# Minibinder mutations against a putative cytoplasmic protein

The target is a putative cytoplasmic protein from Roseibium.

Target sequence: MTQTRLRALLNTFFAAFNAGDTAQLSQLVTDDVVLDINQEQRRVGRDAFLAFNALMRQSFKERVCSLRIHVSEDGMRAGAEYKVSGSCAFNLGENGAWSSSAQERYLLSVGSFFELRGNRIARMTAYYNEVDRIARAVPPGAQLPQSARLKQFANQIAA

Starting binder sequence: MKEVLKKLHEKLGMPPRDVFVLVELAAEMSDEKLEKLAKYLMEENGERMGLEPEDFDEILELLKEARREYREIRRKYARR

A model of the two together, with the target as the first chain:
């Protein structure tokens, strides 16, 4: 893939994310796409990728901005630096309703790497400091996220 | 799905991201494993959230609903 086409592909991907265009996102990834976010459980497959996106949209309202794309000479790899502005869909305030207060909005600084195959994204990584989202979305006194312990428990009872 | 996520968040006092992970995990579990998961959640969050034994059934029912709804989302995007 040429560098120009790769840059266009990634711009289309992030625009589709911002538009909530699930059909477009589906066409931009391989059937066996891999999603690696921070230290979370690896997600594999187009269905897992799209379901993850759908569940994120149930939990958060997010928008990618300040996008800078870096493409490899061979057209097989890319990097992106961007911001994610967002808020929690079920705010941790007393009434549980969506809130537009500035203290419930967050701005994440994200780095992502992409691997391409057949003009589609075969792997996407995303790295950011989850504390920037968690601290702003968690009510005072709430326990910090225990995702690692929850995953460990799930592994212990896996068949 | 949003309503189930909210109820789990409120009941367990878990951050939204952890509730998200919880739903993803529940979607892969049998009823037997969901019961084990509900017991685990009672043990991990019960004292902090003031959970009573009666809350076990509510949490288990919420987990079953979350599993059902997430599986429906997965099926929607699965290839045929």
């Amino acid at each position: 893939m040429t560098q120009t086409r790769l840059r266009a592909l990634l711009n289309t991907f992030f625009a589709a994310f911002n538009a909530g265009d699930t059909a477009q996102l589906s066409q931009l990834v391989t059937d066996d796409v891999v999603l690696d976010i921070n230290q979370e459980q690896r997600r594999v497959g187009r269905d897992a990728f799209l379901a993850f996106n759908a569940l994120m949209r149930q939990s958060f309202k997010e928008r990618v901005c300040s996008l800078r794309i870096h493409v490899s000479e061979d057209g097989m790899r890319a990097g992106a630096e961007y911001k994610v502005s967002g808020s929690c869909a079920f705010n941790l305030g007393e009434n549980g309703a969506w809130s537009s207060s500035a203290q419930e909005r967050y701005l994440l600084s994200v780095g992502s790497f992409f691997e391409l195959r057949g003009n589609r994204i075969a792997r996407m990584t995303a790295y950011y400091n989850e504390v920037d989202r968690i601290a702003r979305a968690v009510p005072p006194g709430a326990q910090l996220p225990q995702s690692a312990r929850l995953k460990q428990f799930a592994n212990q009872i896996a068949a | 799905m949003k309503e189930v996520l909210k109820k789990l968040h409120e009941k367990l006092g878990m951050p939204p991201r952890d509730v998200f992970v919880l739903v993803e995990l529940a979607a892969e579990m049998s009823d037997e494993k969901l019961e084990k998961l509900a017991k685990y959640l009672m043990e991990e969050n019960g004292e902090r959230m003031g959970l009573e034994p009666e809350d076990f059934d509510e949490i288990l029912e919420l987990l079953k609903e979350a599993r059902r709804e997430y599986r429906e989302i997965r099926r929607k995007y699965a290839r045929r």

However plausible they look, all structures and binding effects described here are computed predictions, not measurements.

## V23->Q, E24->L and K36->F

Problem: How does the starting binder respond to V23->Q and E24->L in helix 2, with K36->F in helix 3?

Solution: The mutations are predicted to be tolerated, without gain, so the parent sequence stays. Binder Q23 lies against target L55, as valine does. Position 24 trades a salt bridge with target R43 for packing on F52, while F36 only grazes target I157, where lysine packs. The binder shifts, and gains and losses may cancel.

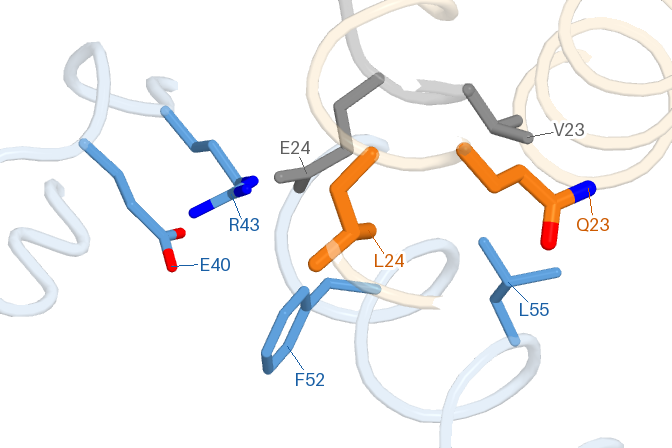
Binder E24->L and V23->Q with target E40, R43, F52 and L55, showing old side chains in gray, new ones in orange and target residues in blue. In every panel, a dashed line is a polar contact in that particular model; the description keeps to bonds found in a majority of the models.

## D18->A

Problem: What does D18->A, in binder helix 2, do?

Solution: This mutant is superior by the score and becomes the parent sequence. Aspartate packs against target P145 and hydrogen-bonds to S147 and the Q146 backbone; alanine merely brushes target Q146, S147 and L150. Perhaps those bonds do not repay the cost of stripping water from a charge, and alanine also suits a helix.

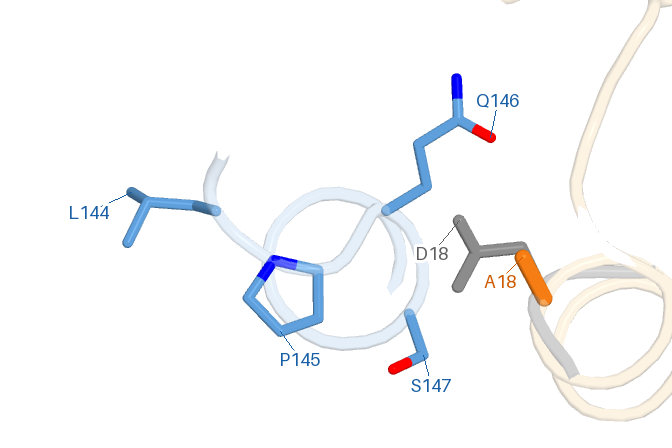
Binder D18->A with target L144, P145, Q146 and S147.

## K33->E, L41->F and R80->D

Problem: What follows from K33->E and L41->F in helix 3, plus R80->D at the binder's end?

Solution: The combination is predicted to be severely damaging and is dropped. In the parent sequence, K33 rests on target I157, while L41 and R80 lightly touch target L150 and R46, respectively. The mutant cannot be placed reliably, and no single mutation can be blamed.

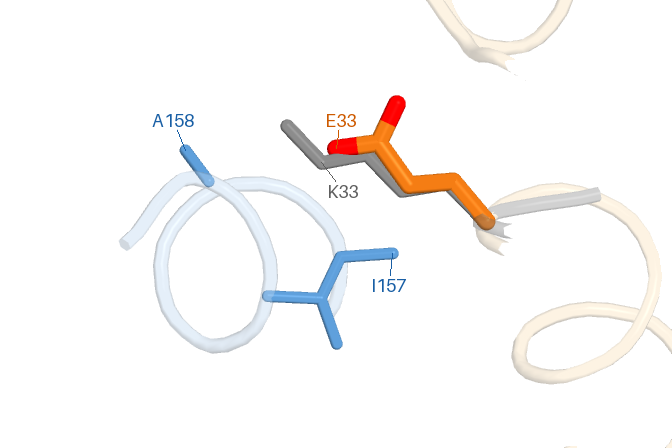
Binder K33->E, overlaid on the parent's pose, with target I157 and A158.

## E24->M and E44->Y

Problem: What if two binder glutamates lose their charge, through E24->M in helix 2 and E44->Y in helix 3?

Solution: By the score, the mutant is about level with the parent sequence, which is retained. Salt bridges to target R43 and R149 give way to packing, with binder M24 on target F52 and L55, and binder Y44 on target P145. The pose moves, and the new nonpolar contacts may offset the lost charge pairs.

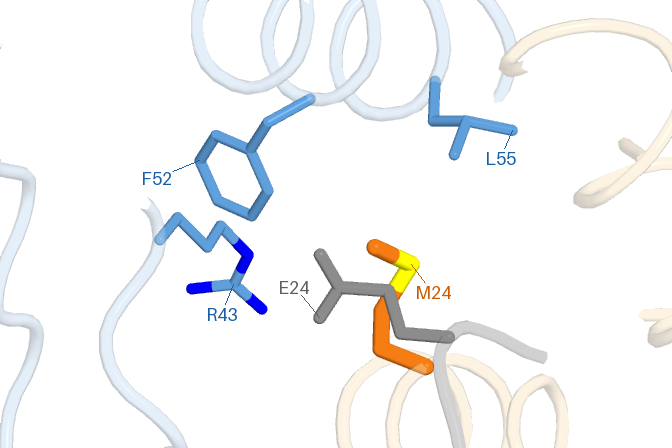
Binder E24->M with target R43, F52 and L55.

## M1->S

Problem: How does M1->S, at the binder's first residue, fare?

Solution: It is far inferior by the score and is discarded. Methionine lies against target L55 and Q58, whereas serine leaves the binder with no dependable placement. A short polar side chain probably cannot cover that patch as a long hydrophobic one does.

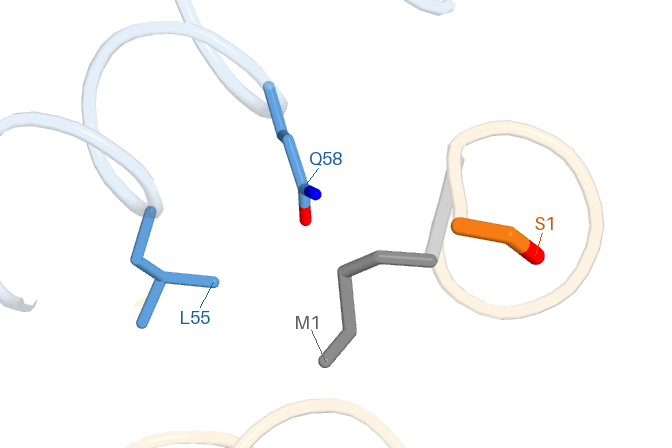
Binder M1->S with target L55 and Q58.

## K6->A and R48->Y

Problem: What comes of pairing K6->A in binder helix 1 with R48->Y in helix 3?

Solution: The pair is predicted to be damaging, so the parent sequence stands. Binder K6 only skims target F90, as binder R48 does target Q146, yet the mutant's position on the target is uncertain. Such faint contacts do not explain the loss.

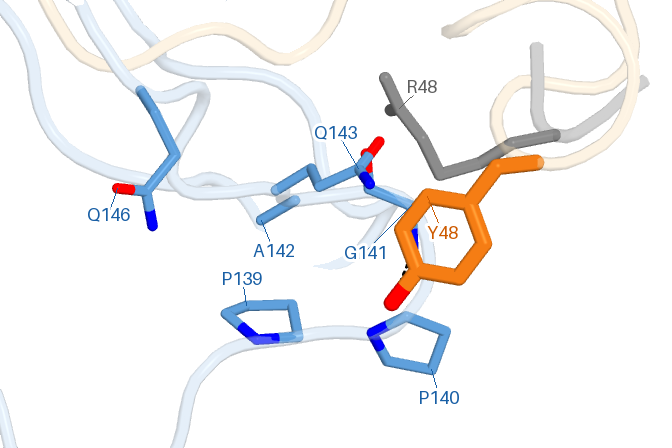
Binder R48->Y with target P139 through Q143, and Q146.

## K6->E and A27->G

Problem: Where do K6->E in helix 1 and A27->G in helix 2 leave the binder?

Solution: Together they are predicted to be advantageous, and both enter the parent sequence. Where lysine skims target F90, glutamate packs against F90 and N91 and hydrogen-bonds to the N91 backbone. Binder position 27 has no lasting target contact before or after. E6 therefore seems the likelier contributor, but neither mutation is tested alone.

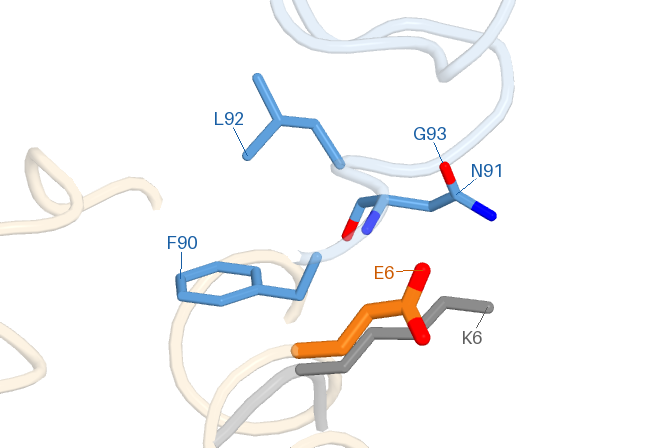
Binder K6->E with target F90, N91, L92 and G93.

## V23->W

Problem: What is the effect of V23->W in binder helix 2?

Solution: The mutant is inferior by the score, by a wide margin, and is set aside. Valine sits against target L55; with tryptophan, no convincing complex emerges. Since glutamine is tolerated here in an earlier combination, the rigid bulk of the rings is the likely difficulty.

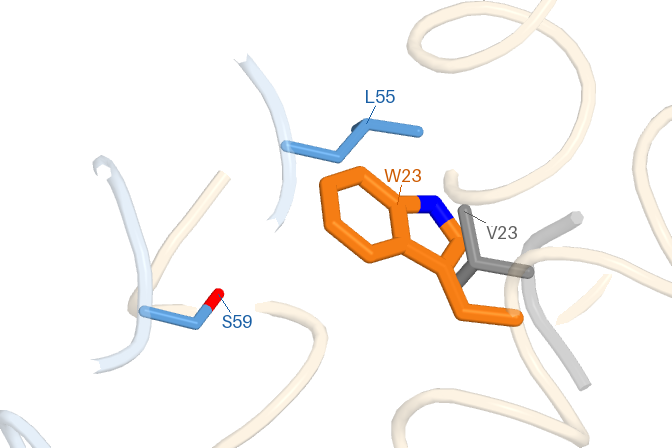
Binder V23->W with target L55 and S59.

## Y40->V

Problem: How does Y40->V, in binder helix 3, compare with the parent sequence?

Solution: It is predicted to be damaging and is not kept. Tyrosine spans target L150 and F153, but valine meets only F153, and the binder shifts. The smaller side chain appears too short to cover this hydrophobic face of the target helix.

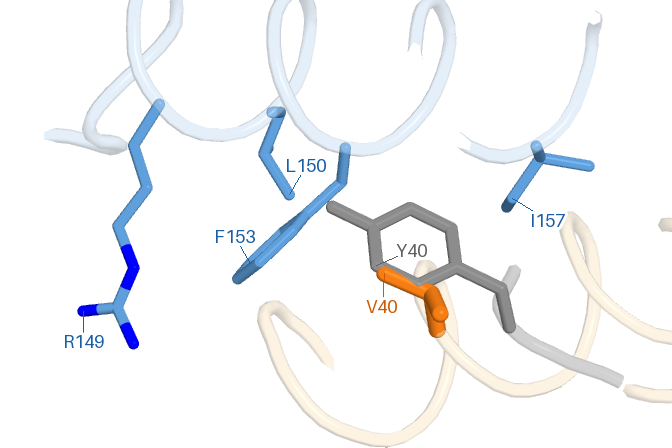
Binder Y40->V with target R149, L150, F153 and I157.

## E24->V

Problem: What happens with E24->V alone, in binder helix 2?

Solution: This mutant is inferior by the score, leaving the parent sequence in place. Valine keeps contact with target L55 and adds F52, but loses the hydrogen bond to Q41 and the salt bridge to R43. Leucine and methionine also forfeit that bridge in earlier, tolerated combinations, so valine's shorter reach or weaker helix preference may matter too.

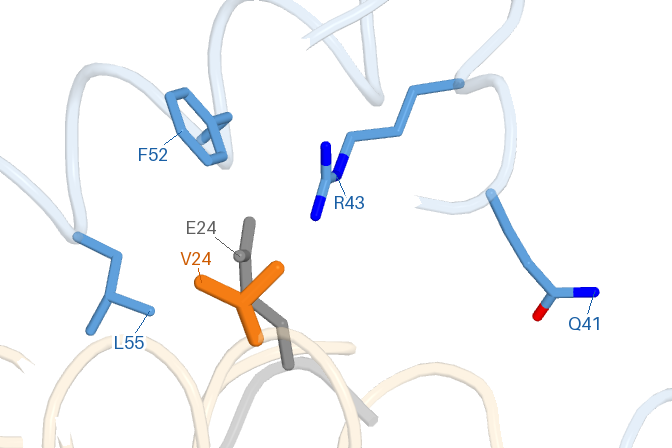
Binder E24->V with target Q41, R43, F52 and L55.

## L25->I

Problem: What does the isomer swap L25->I do in binder helix 2?

Solution: The swap is predicted to be damaging, and leucine stays. Both side chains contact target L150 and A154, but isoleucine meets K151 in place of Q41. Next door, binder E24 loses its hydrogen bond to target Q41 and approaches the like-charged target E40. Branching nearer the backbone may disturb this local fit.

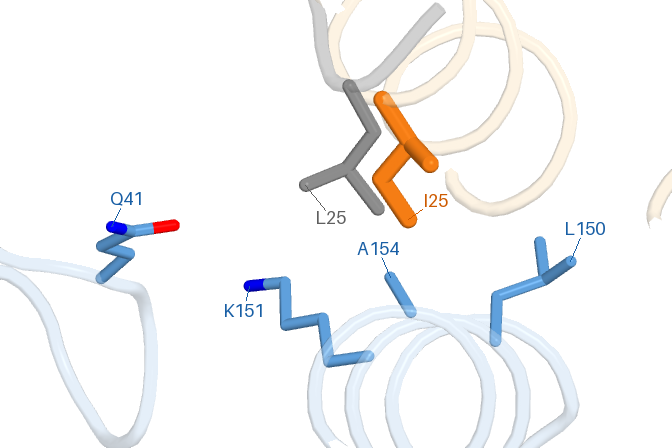
Binder L25->I with target Q41, L150, K151 and A154.

## E24->R, L25->A and Y77->A

Problem: How does the binder take E24->R and L25->A in helix 2, with Y77->A in helix 4?

Solution: Far inferior by the score, this mutant is rejected. It has no trustworthy pose. Arginine could repel target R43, the partner of binder E24. The alanines remove the bulk that L25 sets against target Q41, L150 and A154, and that Y77 sets against target T22, L50 and A54. Any of these could contribute.

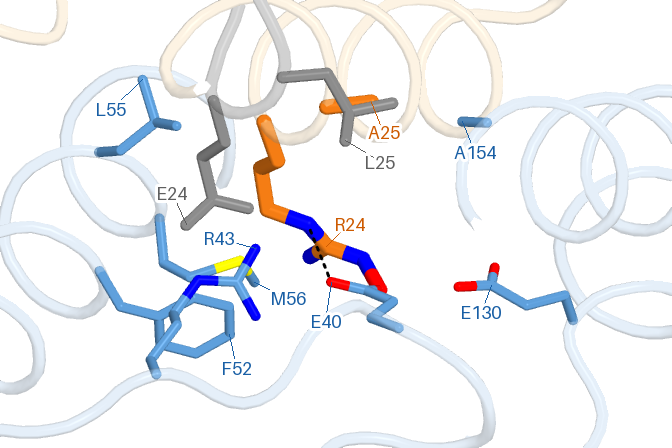
Binder E24->R and L25->A with target E40, R43, F52, L55, M56, E130 and A154.

## H9->R and E44->Y

Problem: What results from H9->R in binder helix 1 alongside E44->Y in helix 3?

Solution: The pair is predicted to be highly damaging and is not adopted. In the parent sequence, H9 nestles against target F90 and L92, and E44 pairs with target R149; the mutant finds no clear placement. Because E44->Y is tolerated in another combination, suspicion falls on H9->R, though it is not isolated.

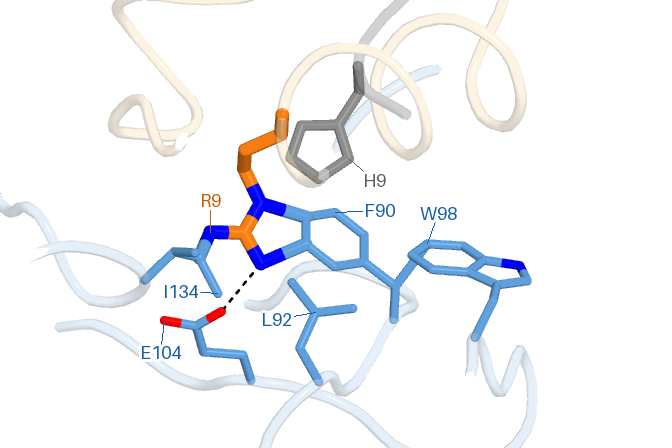
Binder H9->R with target F90, L92, W98, E104 and I134.

## M1->E and M14->F

Problem: What if two binder loop methionines change, through M1->E and M14->F?

Solution: The result is greatly inferior by the score, and both methionines remain. M1 ordinarily contacts target L55 and Q58, and M14 target Q146 and L150, but the mutant's binding geometry is unresolved. The M1->S result suggests that losing M1 could suffice, leaving the effect of F14 unknown.

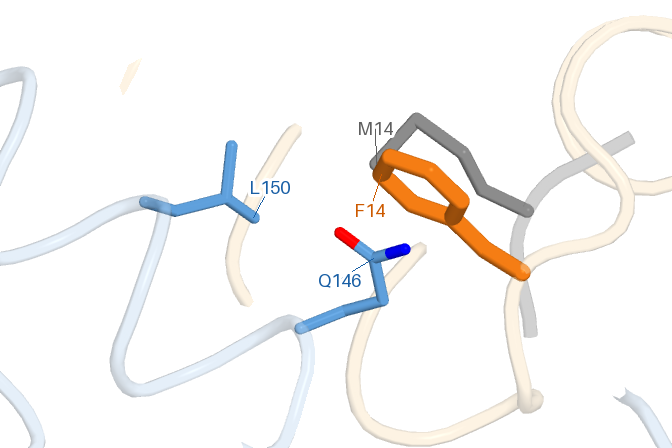
Binder M14->F with target Q146 and L150.

## R74->H

Problem: How does R74->H, in binder helix 4, turn out?

Solution: Histidine is predicted to be damaging, so arginine is retained. Arginine forms a salt bridge with target D47 and lies along A48 and A51; histidine keeps only A51. Being shorter and mostly uncharged, it probably cannot replace the charge pair.

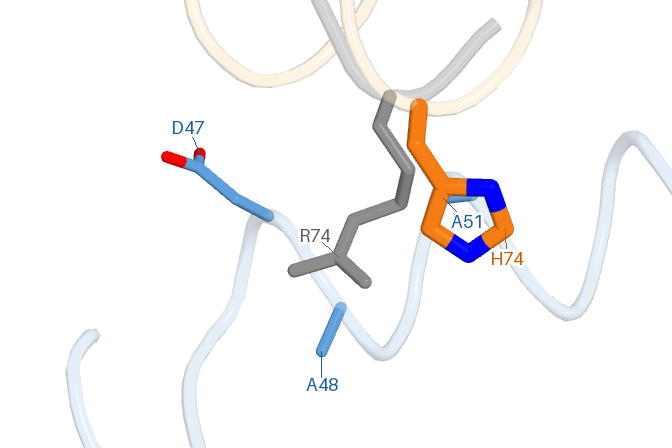
Binder R74->H with target D47, A48 and A51.

## Y40->H and R48->Q

Problem: What do Y40->H and R48->Q, both in binder helix 3, do together?

Solution: The mutant is inferior by the score and goes no further. Like valine, binder H40 keeps target F153 but loses L150. Binder Q48 gives up arginine's slight touch on target Q146. The repeated loss of target L150 points toward position 40, although the mutations are not separated.

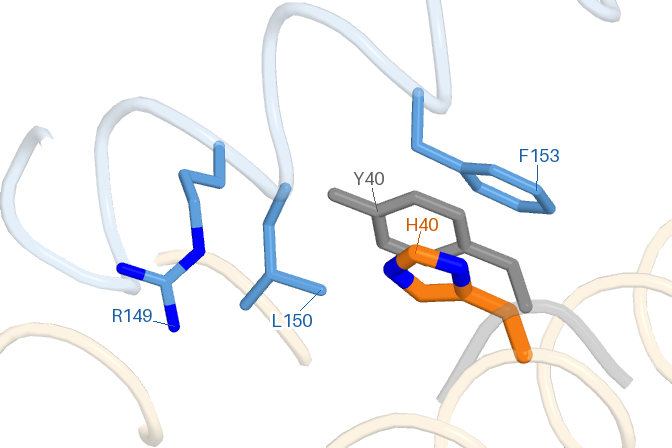
Binder Y40->H with target R149, L150 and F153.

## E10->R, F20->V and R80->N

Problem: What follows from E10->R in helix 1, F20->V in helix 2 and R80->N at the binder's end?

Solution: The combination is predicted to be strongly advantageous and becomes the parent sequence. Binder V20 keeps phenylalanine's contacts with target L55 and F60 but releases F52 and M56. Position 10 still only brushes the target loop around L92, and position 80 makes no persistent contact either way.

Elsewhere, binder G13 gains a backbone hydrogen bond to target W98, and binder P15 settles against target W98 and Q146. A smaller residue 20 may let this binder loop seat more closely, but the charge changes could also matter, so the credit belongs to the group.

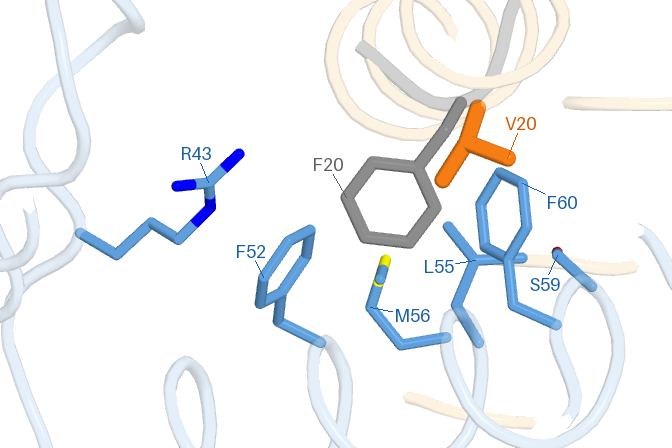
Binder F20->V with target R43, F52, L55, M56, S59 and F60.

## What this target wants from a binder

The best design carries K6->E, E10->R, D18->A, F20->V, A27->G and R80->N. It is far superior to the start by the score, and its interface is predicted with confidence.

Final binder sequence: MKEVLEKLHRKLGMPPRAVVVLVELAGEMSDEKLEKLAKYLMEENGERMGLEPEDFDEILELLKEARREYREIRRKYARN

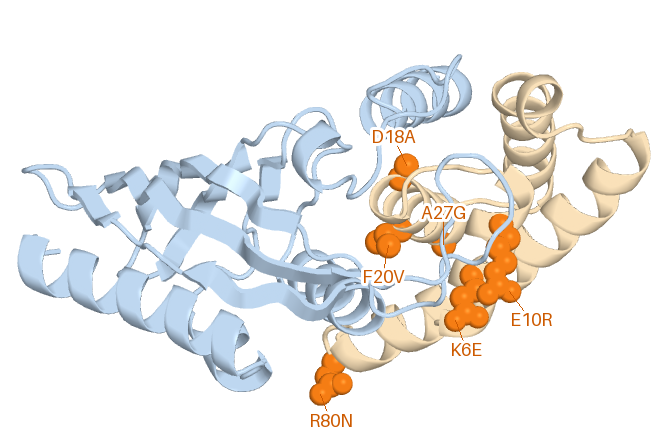
The whole final complex, with the target pale blue, the binder pale orange and side chains that differ from the start as orange spheres.

The predictions favor broad hydrophobic coverage with closely fitted side chains. Around target L55, they favor methionine at binder position 1 and modest size at 23, with valine at 20 as part of a favorable group. Against the target helix bearing L150 and F153, they favor leucine at 25 and tyrosine at 40, with alanine over aspartate at 18. Along the target loop from F90 to W98, the favored design uses binder E6, H9, P15, P16 and the G13 backbone.

Modelled salt bridges join binder R74 to target D47, binder E24 to target R43, binder E44 to target R149 and binder R17 to target E40. Single mutations support keeping R74 and E24, although nonpolar packing can stand in at 24 and 44 in combination. Binder R17 switches to target E62 in several inferior mutants, but also in a tolerated one, so that switch alone is a poor guide.

The predictions disfavor serine at binder position 1, tryptophan at 23, beta-branched residues at 24 or 25, and shorter side chains at 40 or 74.